The starting design is an antibody Fv modelled against a DUF5615 family PIN-like protein from Alphaproteobacteria. All structures and binding effects described here come from computation, and none has been measured.

Target sequence: MRFAIEACVPAQLAVALRAFGADVTLASGRPGMPDDEVLSGSVSRDRVLITSDKDFGELVFRDGKAAVGVVLIRFDIVFDVLADETAKRILALEGEGRGVFAVLERTSVRIRHMPG

Starting design: VH: EVQLQESGPSLVKPSQTLSLTCSVTGDSVTNEAWSWIRKFPGNKLEYMGYIYNDGVTNYHPSLKSRISITRDTSKNQYYLQLNSVTTEDTATYYCASSDDYVWGAGTTVTVSS VL: DIVLTQSPATLSVTPGDSVSLSCRASQSIYSDLHWYQQKSHESPRLLIKYASTLMSGIPSRFSGSGSGTDFTLSINSVETEDFGMYFCQQARKRPYTFGGGTKLEIK

Here is the predicted structure of the unmutated complex.
Amino acid sequence: MRFAIEACVPAQLAVALRAFGADVTLASGRPGMPDDEVLSGSVSRDRVLITSDKDFGELVFRDGKAAVGVVLIRFDIVFDVLADETAKRILALEGEGRGVFAVLERTSVRIRHMPG
Amino acid sequence: EVQLQESGPSLVKPSQTLSLTCSVTGDSVTNEAWSWIRKFPGNKLEYMGYIYNDGVTNYHPSLKSRISITRDTSKNQYYLQLNSVTTEDTATYYCASSDDYVWGAGTTVTVSS
Amino acid sequence: DIVLTQSPATLSVTPGDSVSLSCRASQSIYSDLHWYQQKSHESPRLLIKYASTLMSGIPSRFSGSGSGTDFTLSINSVETEDFGMYFCQQARKRPYTFGGGTKLEIK
């Protein structure tokens, strides 16, 4: 269970994932890192990217950029209990998001498989 | 091409603190998780702990009372400190990249009087 | 902690034989299993990640299979450079754990 998490996602989610035994690193070492560099870094480090930035959908499906997997969070994580619930939902994904682009809404999930 | 090299003493007396250094080249210690792993006589391997790129650590539960993993980003190094060692801590110690699956060459540490 | 049990402990073969090494997990780890090779006086080398993904530069005679709790490393037509120790490692949940190893030795 290996993830890279972007700064746009609240830190409480990283804490929750680590508490459940996941291996979570920060996706960017600096503010303002370009999205394609963030994505390529997650690939080189063999990690599923967790982000709230929808532009990663364009990188993967329009531009054909490689990804180990992407989890896109499309709701605000404002409470620790919601962070714990979101972490459980991520860890319940088949392969923990490997090979898929998962869009998490507050109560639903949409999954697309990575293009070839 | 990430490369890792362990350094430190090869002999430590019981009750002392074992201190090892891992020197990293080809990547920054702030870019991924870095680990310490040891191999006991008899070929048993143990993940001792990790330091994440945000500086947060995770330790094997059996070691958490006496292990410390730290880093120095200016030297591109990270460190193992194991307190109150016994002869059961005799092992070959490896540093390793968790993201590139690359291990250092290992350093053998004997705990003996 | 997730326990990995490797069998056999020692496997004695002649070069050219095909072999299978077993790793069993104490609970489902899905496909989160890696296989390492360690030869004498060398550091471990990753052969296969996530049960079946062969690492770049590893000969195609190595393959991995399995999911859940039962995993197999296969070597088709063992060569003399293949003798050494083989370890499985689970990457499902920290603390990551290793199997006890299988020694592949010349008969």

Numbering runs sequentially along each chain rather than following an antibody scheme. Binder residues are labelled heavy or light, and unlabelled residues belong to the target.

The heavy chain lays CDR-H2 against Arg18 and the strand from Asp23 to Leu26, while aspartates in CDR-H1 and CDR-H3 pair with Arg45, Arg2 and Arg47. The light chain meets Met1, Gly21, Asp23 and Glu96 through CDR-L3, and reaches Asp46 and Arg98 from the region around CDR-L2. Each variant is made from, and compared with, the baseline, meaning the best design so far.

## Variant 1

Does the variant with heavy Tyr52Phe and light Arg92Ser bind more tightly than the baseline?

Prediction: No, far less tightly. Heavy Tyr52 in CDR-H2 rests against Arg18, Asp23 and Val24, while light Arg92 in CDR-L3 lies against Met1 and forms a salt bridge with Glu96. The mutations remove a hydroxyl and a positive charge, and no reliable binding arrangement emerges. Either loss could be responsible.

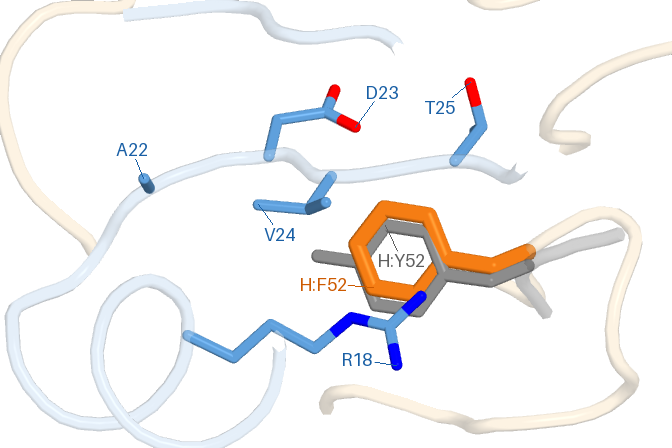
Heavy Tyr52Phe near Arg18 and Ala22 to Thr25, with the old side chain gray, the new one orange and target residues blue. Dashes in these pictures mark polar contacts in a single prediction; the text counts only contacts that most of the models share.

## Variant 2

With heavy Ser98Thr and light Tyr50Ile, Ala91Gly and Tyr96Ser, is binding better, worse or the same?

Prediction: Far worse. In the baseline, the backbones of heavy Ser98 and light Ala91 hydrogen-bond to Arg2 and Met1 respectively. Light Tyr50 leans on and hydrogen-bonds to Arg98, and light Tyr96 only grazes the target. Losing aromatic surface may hurt, but the variant's placement is too uncertain to single out a cause.

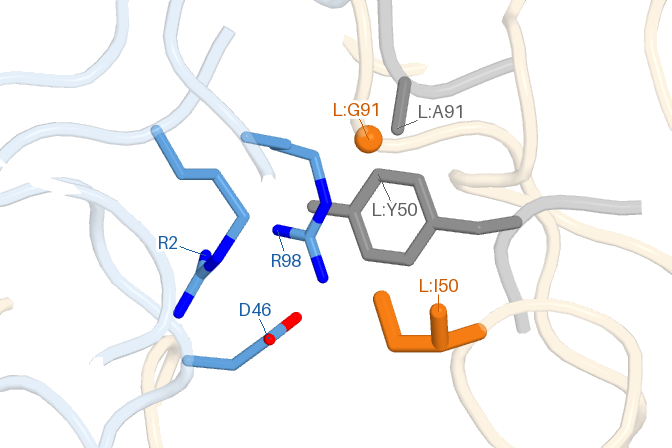
Light Tyr50Ile and Ala91Gly, shown with Arg2, Asp46 and Arg98.

## Variant 3

After light Ala91Gly and Lys93Arg, does the binder hold the target more or less avidly?

Prediction: Much more avidly, it seems. In CDR-L3, light Gly91 keeps the backbone hydrogen bond to Met1, while light Arg93 gives up the lysine's packing on Met1 and skims Phe20 and Gly21. Light Asp32 now hydrogen-bonds to the Met1 backbone and packs against Glu96, where light Arg92 loses its packing. The loop may settle better around Met1, though neither mutation can claim the credit alone. Both carry forward.

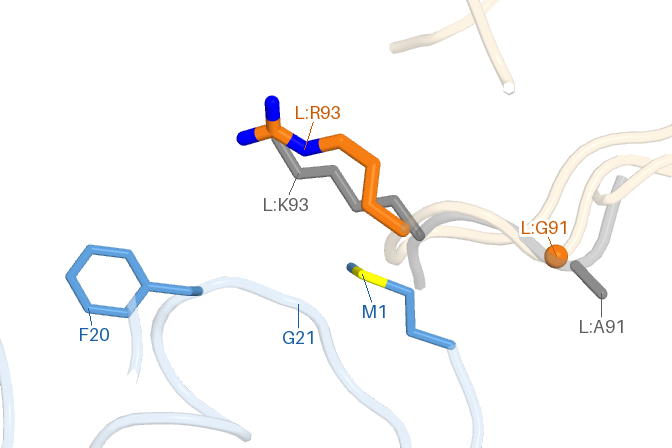
Light Lys93Arg and Ala91Gly beside Met1, Phe20 and Gly21.

## Variant 4

How does the variant with heavy Asn53Ser and light Arg93Tyr compare with the baseline in affinity?

Prediction: It falls far short. Heavy Asn53 in CDR-H2 fits against Thr25 and Leu26 and hydrogen-bonds to the Leu26 backbone, whereas light Arg93 is peripheral. Serine may be too short to reach the strand, or tyrosine may crowd CDR-L3. The model finds no dependable fit that could distinguish these explanations.

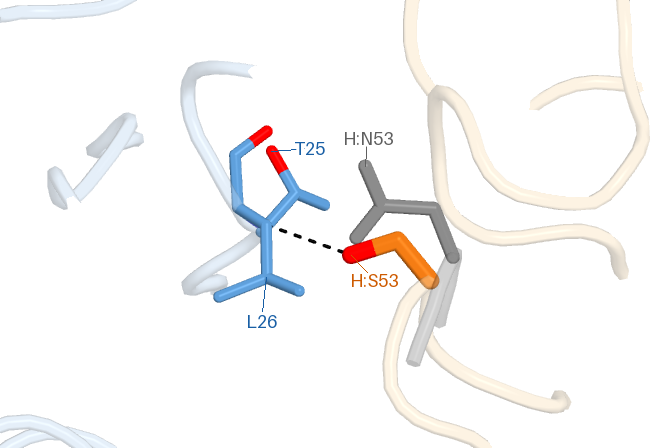
Heavy Asn53Ser beside Thr25 and Leu26.

## Variant 5

What is the effect of heavy Asn58Asp on binding?

Prediction: Favourable; binding improves. Neither residue makes a lasting contact from this CDR-H2 position, so direct contacts do not explain the gain. Longer-range attraction to target arginines such as Arg18 is one possibility. The mutation joins the baseline.

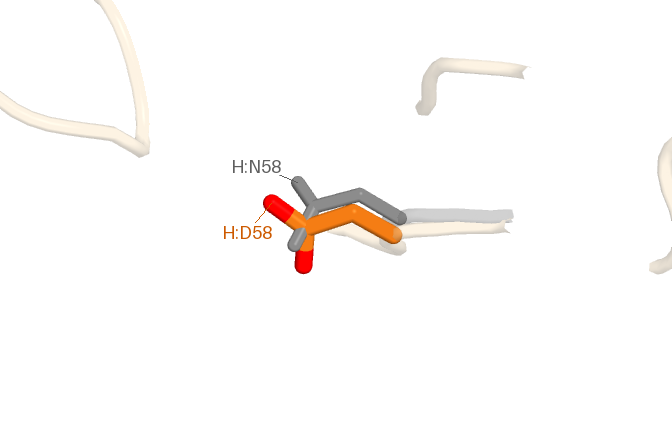
Heavy Asn58Asp, with no target residue close enough to draw.

## Variant 6

Does the variant with light Lys49Phe and Gly91Asn bind more tightly than the baseline?

Prediction: No, much less tightly. Light Lys49, a framework residue, forms a salt bridge with Asp46 despite lying near the positive Arg98, and phenylalanine makes no lasting contact in its place. Light Asn91 loses the backbone hydrogen bond to Met1. Heavy Glu32 also takes over the salt bridges to Arg2 and Arg47 from heavy Asp99. That exchange apparently cannot offset the light-chain losses.

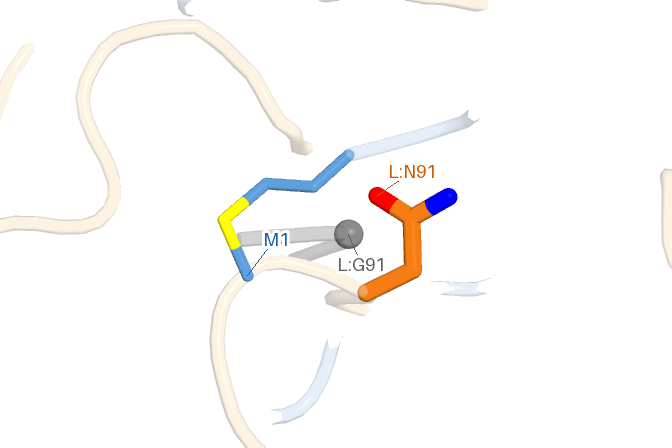
Light Gly91Asn beside Met1.

## Variant 7

With heavy Asn31Ser, is binding better, worse or the same?

Prediction: About the same. This CDR-H1 position hydrogen-bonds to Arg45 through its backbone, which serine does equally well. That probably explains why the swap matters so little. The baseline keeps asparagine.

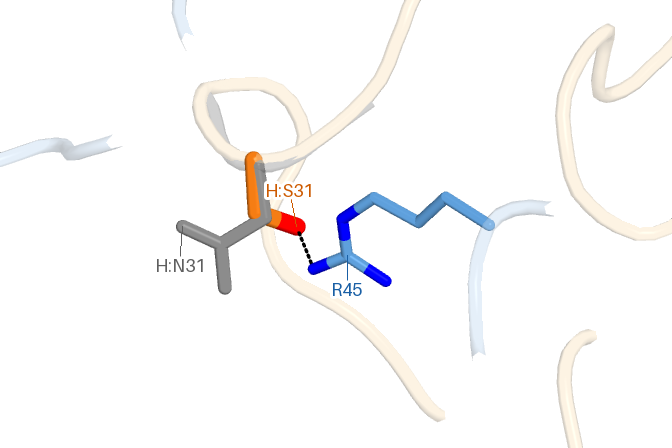
Heavy Asn31Ser beside Arg45.

## Variant 8

After light Arg94Glu, does the binder hold the target more or less avidly?

Prediction: Less avidly, it seems. This CDR-L3 position retains its packing and backbone hydrogen bond with Gly21, but glutamate now presses against Asp23. Repulsion between the negative charges is the likely cost.

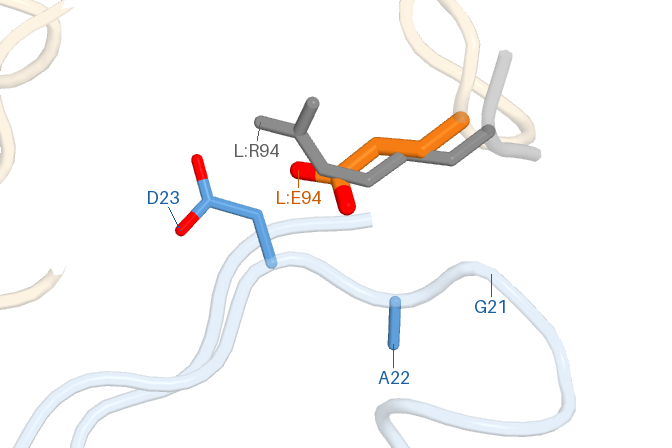
Light Arg94Glu beside Gly21, Ala22 and Asp23.

## Variant 9

How does the variant with heavy Tyr52Ile and Asp99Ile compare with the baseline in affinity?

Prediction: It falls well short, by a wide margin. The mutations remove the ring lying on Arg18, Asp23 and Val24 and the CDR-H3 carboxylate that pairs with Arg2 and Arg47. Isoleucine seems a poor partner for such charged surfaces, but with no trustworthy model of the complex, the blame cannot be divided.

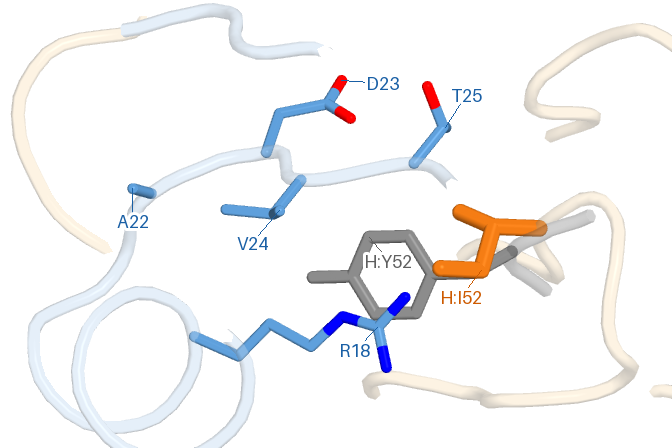
Heavy Tyr52Ile overlaid on the baseline's pose, near Arg18 and Ala22 to Thr25.

## Variant 10

What is the combined effect of heavy Glu32Asp, Ala33Ser and Asp100Gly with light Arg94Gln?

Prediction: Favourable; binding improves. Heavy positions 32 and 33 in CDR-H1 previously only brushed the target. Now heavy Asp32 forms salt bridges with Arg45 and Arg47, and heavy Ser33 hydrogen-bonds to Asp23 and Arg47. Light Gln94 keeps the Gly21 contacts and adds a hydrogen bond to the Ala22 backbone. Heavy position 100 makes no lasting contact before or after.

Elsewhere, heavy Ser98 gains a hydrogen bond to Arg47 and light Tyr30 packs against Glu96, while heavy Asp99 lets go of Arg2 and Arg45 and heavy Tyr52 leaves Val24. The richer polar network plausibly outweighs these losses, although no mutation is tested alone. All four carry forward.

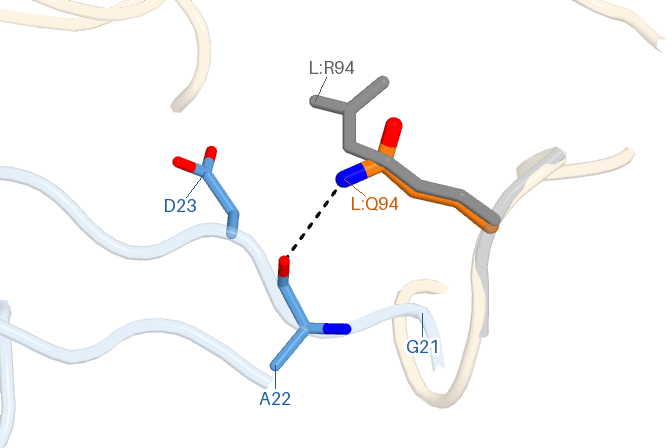
Light Arg94Gln beside Gly21, Ala22 and Asp23.

## Variant 11

Does the variant with heavy Ser33Val and Asp54Asn bind more tightly than the baseline?

Prediction: No, far less tightly. Valine lacks the hydroxyl that links heavy Ser33 to Asp23 and Arg47. Asparagine lacks the charge with which heavy Asp54, resting on Leu26, pairs with Arg18. Either loss might explain why the model cannot place this variant with any certainty.

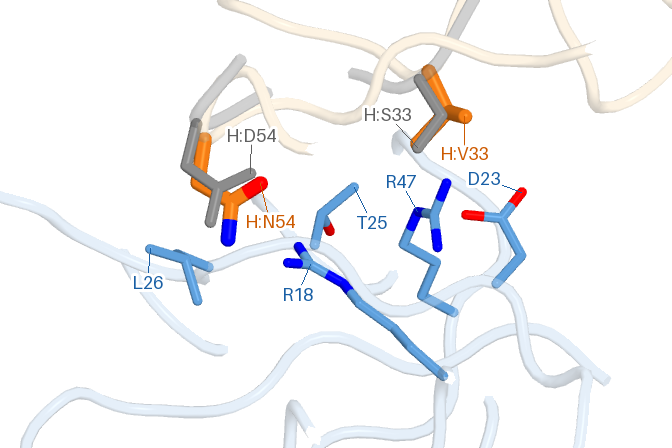
Heavy Asp54Asn and Ser33Val overlaid on the baseline's pose, with Arg18, Asp23, Thr25, Leu26 and Arg47.

## Variant 12

With heavy Asp32Glu, Ser33Arg, Asp54Val and Asp58Gln, is binding better, worse or the same?

Prediction: Far worse. The mutations lengthen the acid that meets Arg45 and Arg47, put a bulky positive residue where serine bonds to Arg47, and remove negative charges near Arg18. No convincing complex results. A less acidic surface probably suits these arginines poorly, though individual effects are unresolved.

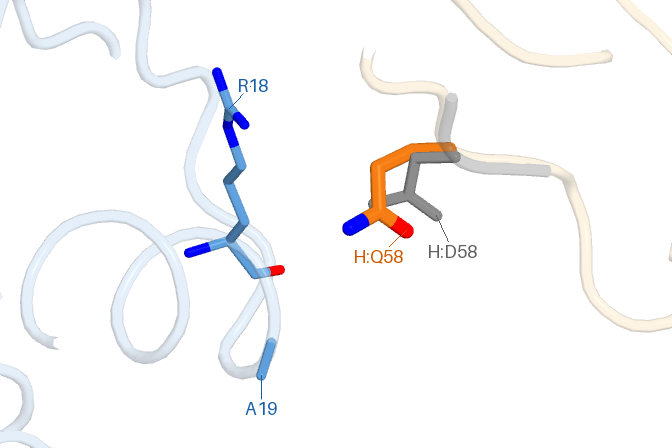
Heavy Asp58Gln overlaid on the baseline's pose, near Arg18 and Ala19.

## Variant 13

After heavy Asp27Phe and light Arg92Lys, does the binder hold the target more or less avidly?

Prediction: Less avidly, it seems. Heavy Phe27 in CDR-H1 lies against Arg45 but cannot replace the aspartate's salt bridge. Light Lys92 still pairs with Glu96, yet loses the arginine's contacts with Met1 and its hydrogen bond to the Leu91 backbone. Arginine may offer more than charge here, although the heavy-chain mutation could also account for the decline.

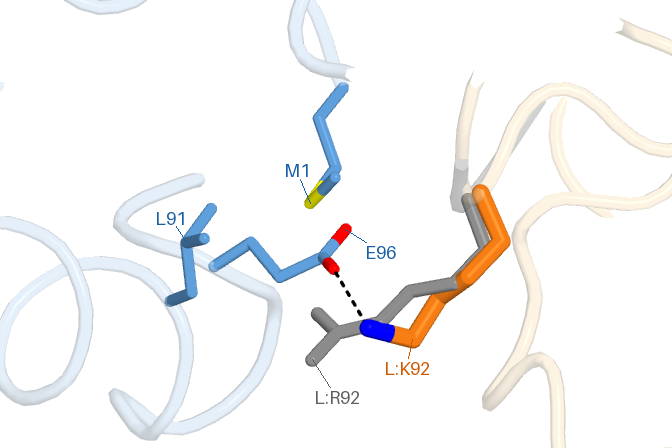
Light Arg92Lys with Met1, Leu91 and Glu96.

## Variant 14

How does the variant with heavy Ser33Glu and Asp99Asn compare with the baseline in affinity?

Prediction: It falls far short. Heavy Glu33 forms a salt bridge with Arg47, but trades serine's hydrogen bonds for a negative charge beside Asp23. Heavy position 99 is marginal with either residue. The light chain also loses packing on Glu96 and a backbone bond to Met1. A site between opposite charges may suit a small neutral residue better, though the mutations are not separated.

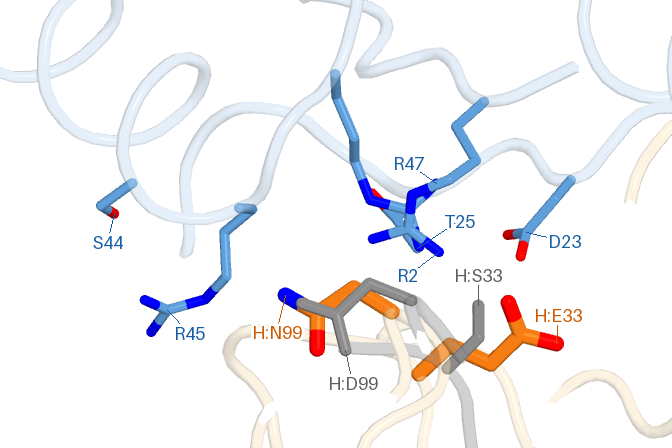
Heavy Ser33Glu and Asp99Asn among Arg2, Asp23, Thr25, Ser44, Arg45 and Arg47.

## Variant 15

What is the combined effect of light Lys49Glu and Arg93Lys?

Prediction: Unfavourable; binding suffers. Light Glu49 turns the salt bridge with Asp46 into a meeting of like charges, while light Lys93 skims Phe20 and Gly21 much as arginine does. CDR-L3 also loses hydrogen bonds to Met1 and Ala22. The charge reversal is the likelier cause, but is not tested alone.

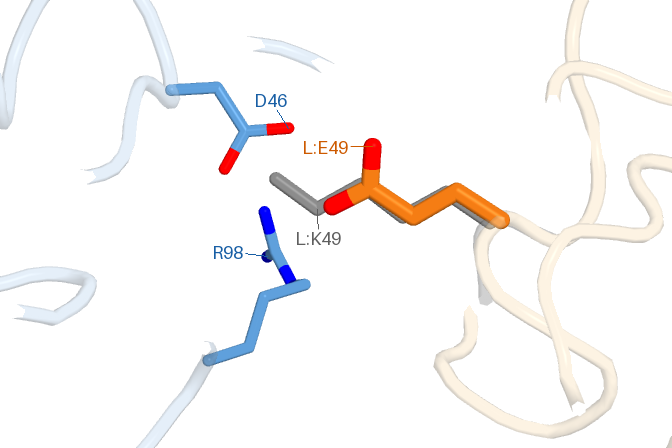
Light Lys49Glu beside Asp46 and Arg98.

## Variant 16

Does the light Tyr50Thr variant bind more tightly than the baseline?

Prediction: No, less tightly. Tyrosine in CDR-L2 offers Arg98 both a broad ring and a hydrogen bond, whereas threonine hardly reaches it. Light Asp32 and Arg92 also lose hydrogen bonds to Met1. This single mutation suggests that the tyrosine both holds Arg98 and steadies neighbouring contacts.

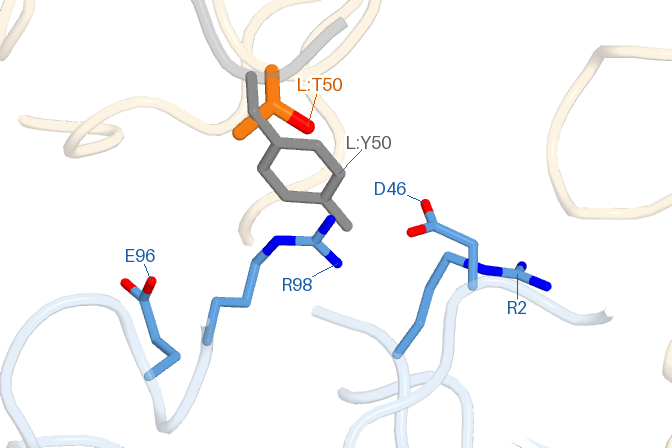
Light Tyr50Thr with Arg2, Asp46, Glu96 and Arg98.

## Variant 17

With heavy Asp99Gln and light Lys49Tyr, is binding better, worse or the same?

Prediction: Far worse. The binder moves on the target. Light Tyr49 lies against Leu82 and Arg106 instead of pairing with Asp46, and heavy Gln99 reaches the Arg74 backbone where aspartate only brushed Arg2. Heavy Asp32 loses Arg45, and heavy Ser98 loses its backbone bond to Arg2. The lysine may help position the binder, though either mutation could drive the move.

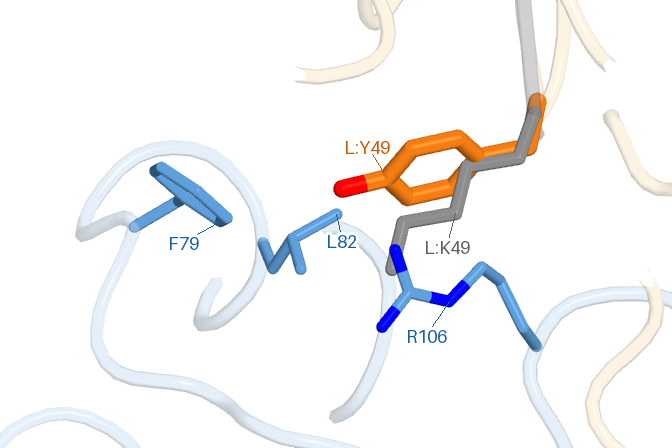
Light Lys49Tyr near Phe79, Leu82 and Arg106, with the baseline binder overlaid on the variant's pose.

## Variant 18

After light Asp32Ser and Arg93His, does the binder hold the target more or less avidly?

Prediction: Less avidly, it seems. Light Ser32 in CDR-L1 replaces a like-charge encounter with a hydrogen bond to Glu96, but gives up the aspartate's bond to the Met1 backbone. Light His93 remains peripheral, near Phe20. Backbone bonds from heavy Ser98, light Arg92 and light Gln94 also disappear. Together, these losses may outweigh the relief from repulsion.

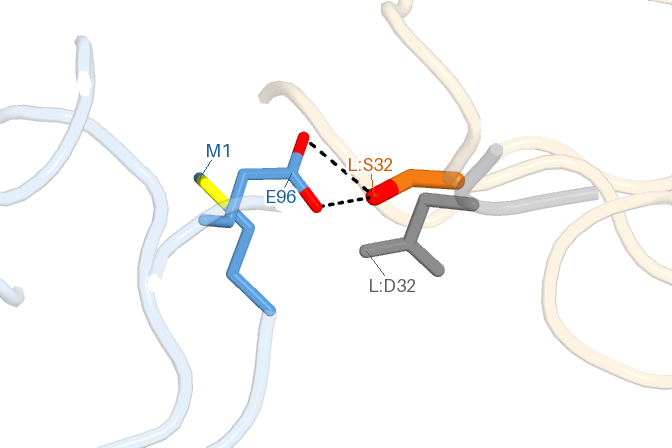
Light Asp32Ser beside Met1 and Glu96.

## The final design

Variant 10 is the best design overall, with a confidently modelled interface and far better predicted binding than the start. It carries heavy Glu32Asp, Ala33Ser, Asn58Asp and Asp100Gly, and light Ala91Gly, Lys93Arg and Arg94Gln.

Final sequences: VH: EVQLQESGPSLVKPSQTLSLTCSVTGDSVTNDSWSWIRKFPGNKLEYMGYIYNDGVTDYHPSLKSRISITRDTSKNQYYLQLNSVTTEDTATYYCASSDGYVWGAGTTVTVSS VL: DIVLTQSPATLSVTPGDSVSLSCRASQSIYSDLHWYQQKSHESPRLLIKYASTLMSGIPSRFSGSGSGTDFTLSINSVETEDFGMYFCQQGRRQPYTFGGGTKLEIK

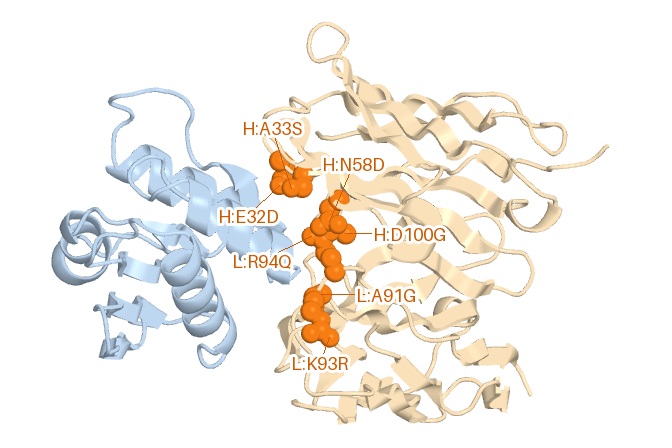
The final complex, with the target pale blue, the binder pale orange and side chains that differ from the start as orange spheres.

## What this target wants

On the heavy chain, the predictions favour aspartates at 27, 32 and 54 to meet Arg45, Arg47 and Arg18, with another at the outlying position 58. Small polar serines at heavy 33 and 98 tie Arg47 to Asp23 and Arg2. Heavy Tyr50, Tyr52 and Asn53 cover the strand from Asp23 to Leu26, while heavy 31 accepts asparagine or serine.

On the light chain, they favour Lys49 opposite Asp46, Tyr50 against Arg98 and Arg92 opposite Glu96. Light Asp32, Gly91 and Arg92 hold the Met1 backbone, and neutral light Gln94 bonds to the backbone of Gly21 and Ala22.

The predictions argue against acids facing Asp23 or Asp46, larger residues at heavy 33 or light 91, loss of the ring at light 50, and hydrophobic replacements for salt-bridging residues. The clearest evidence comes from the single mutations at heavy 31 and 58 and light 50 and 94. The other preferences are inferred from modelled contacts and from mutations made together.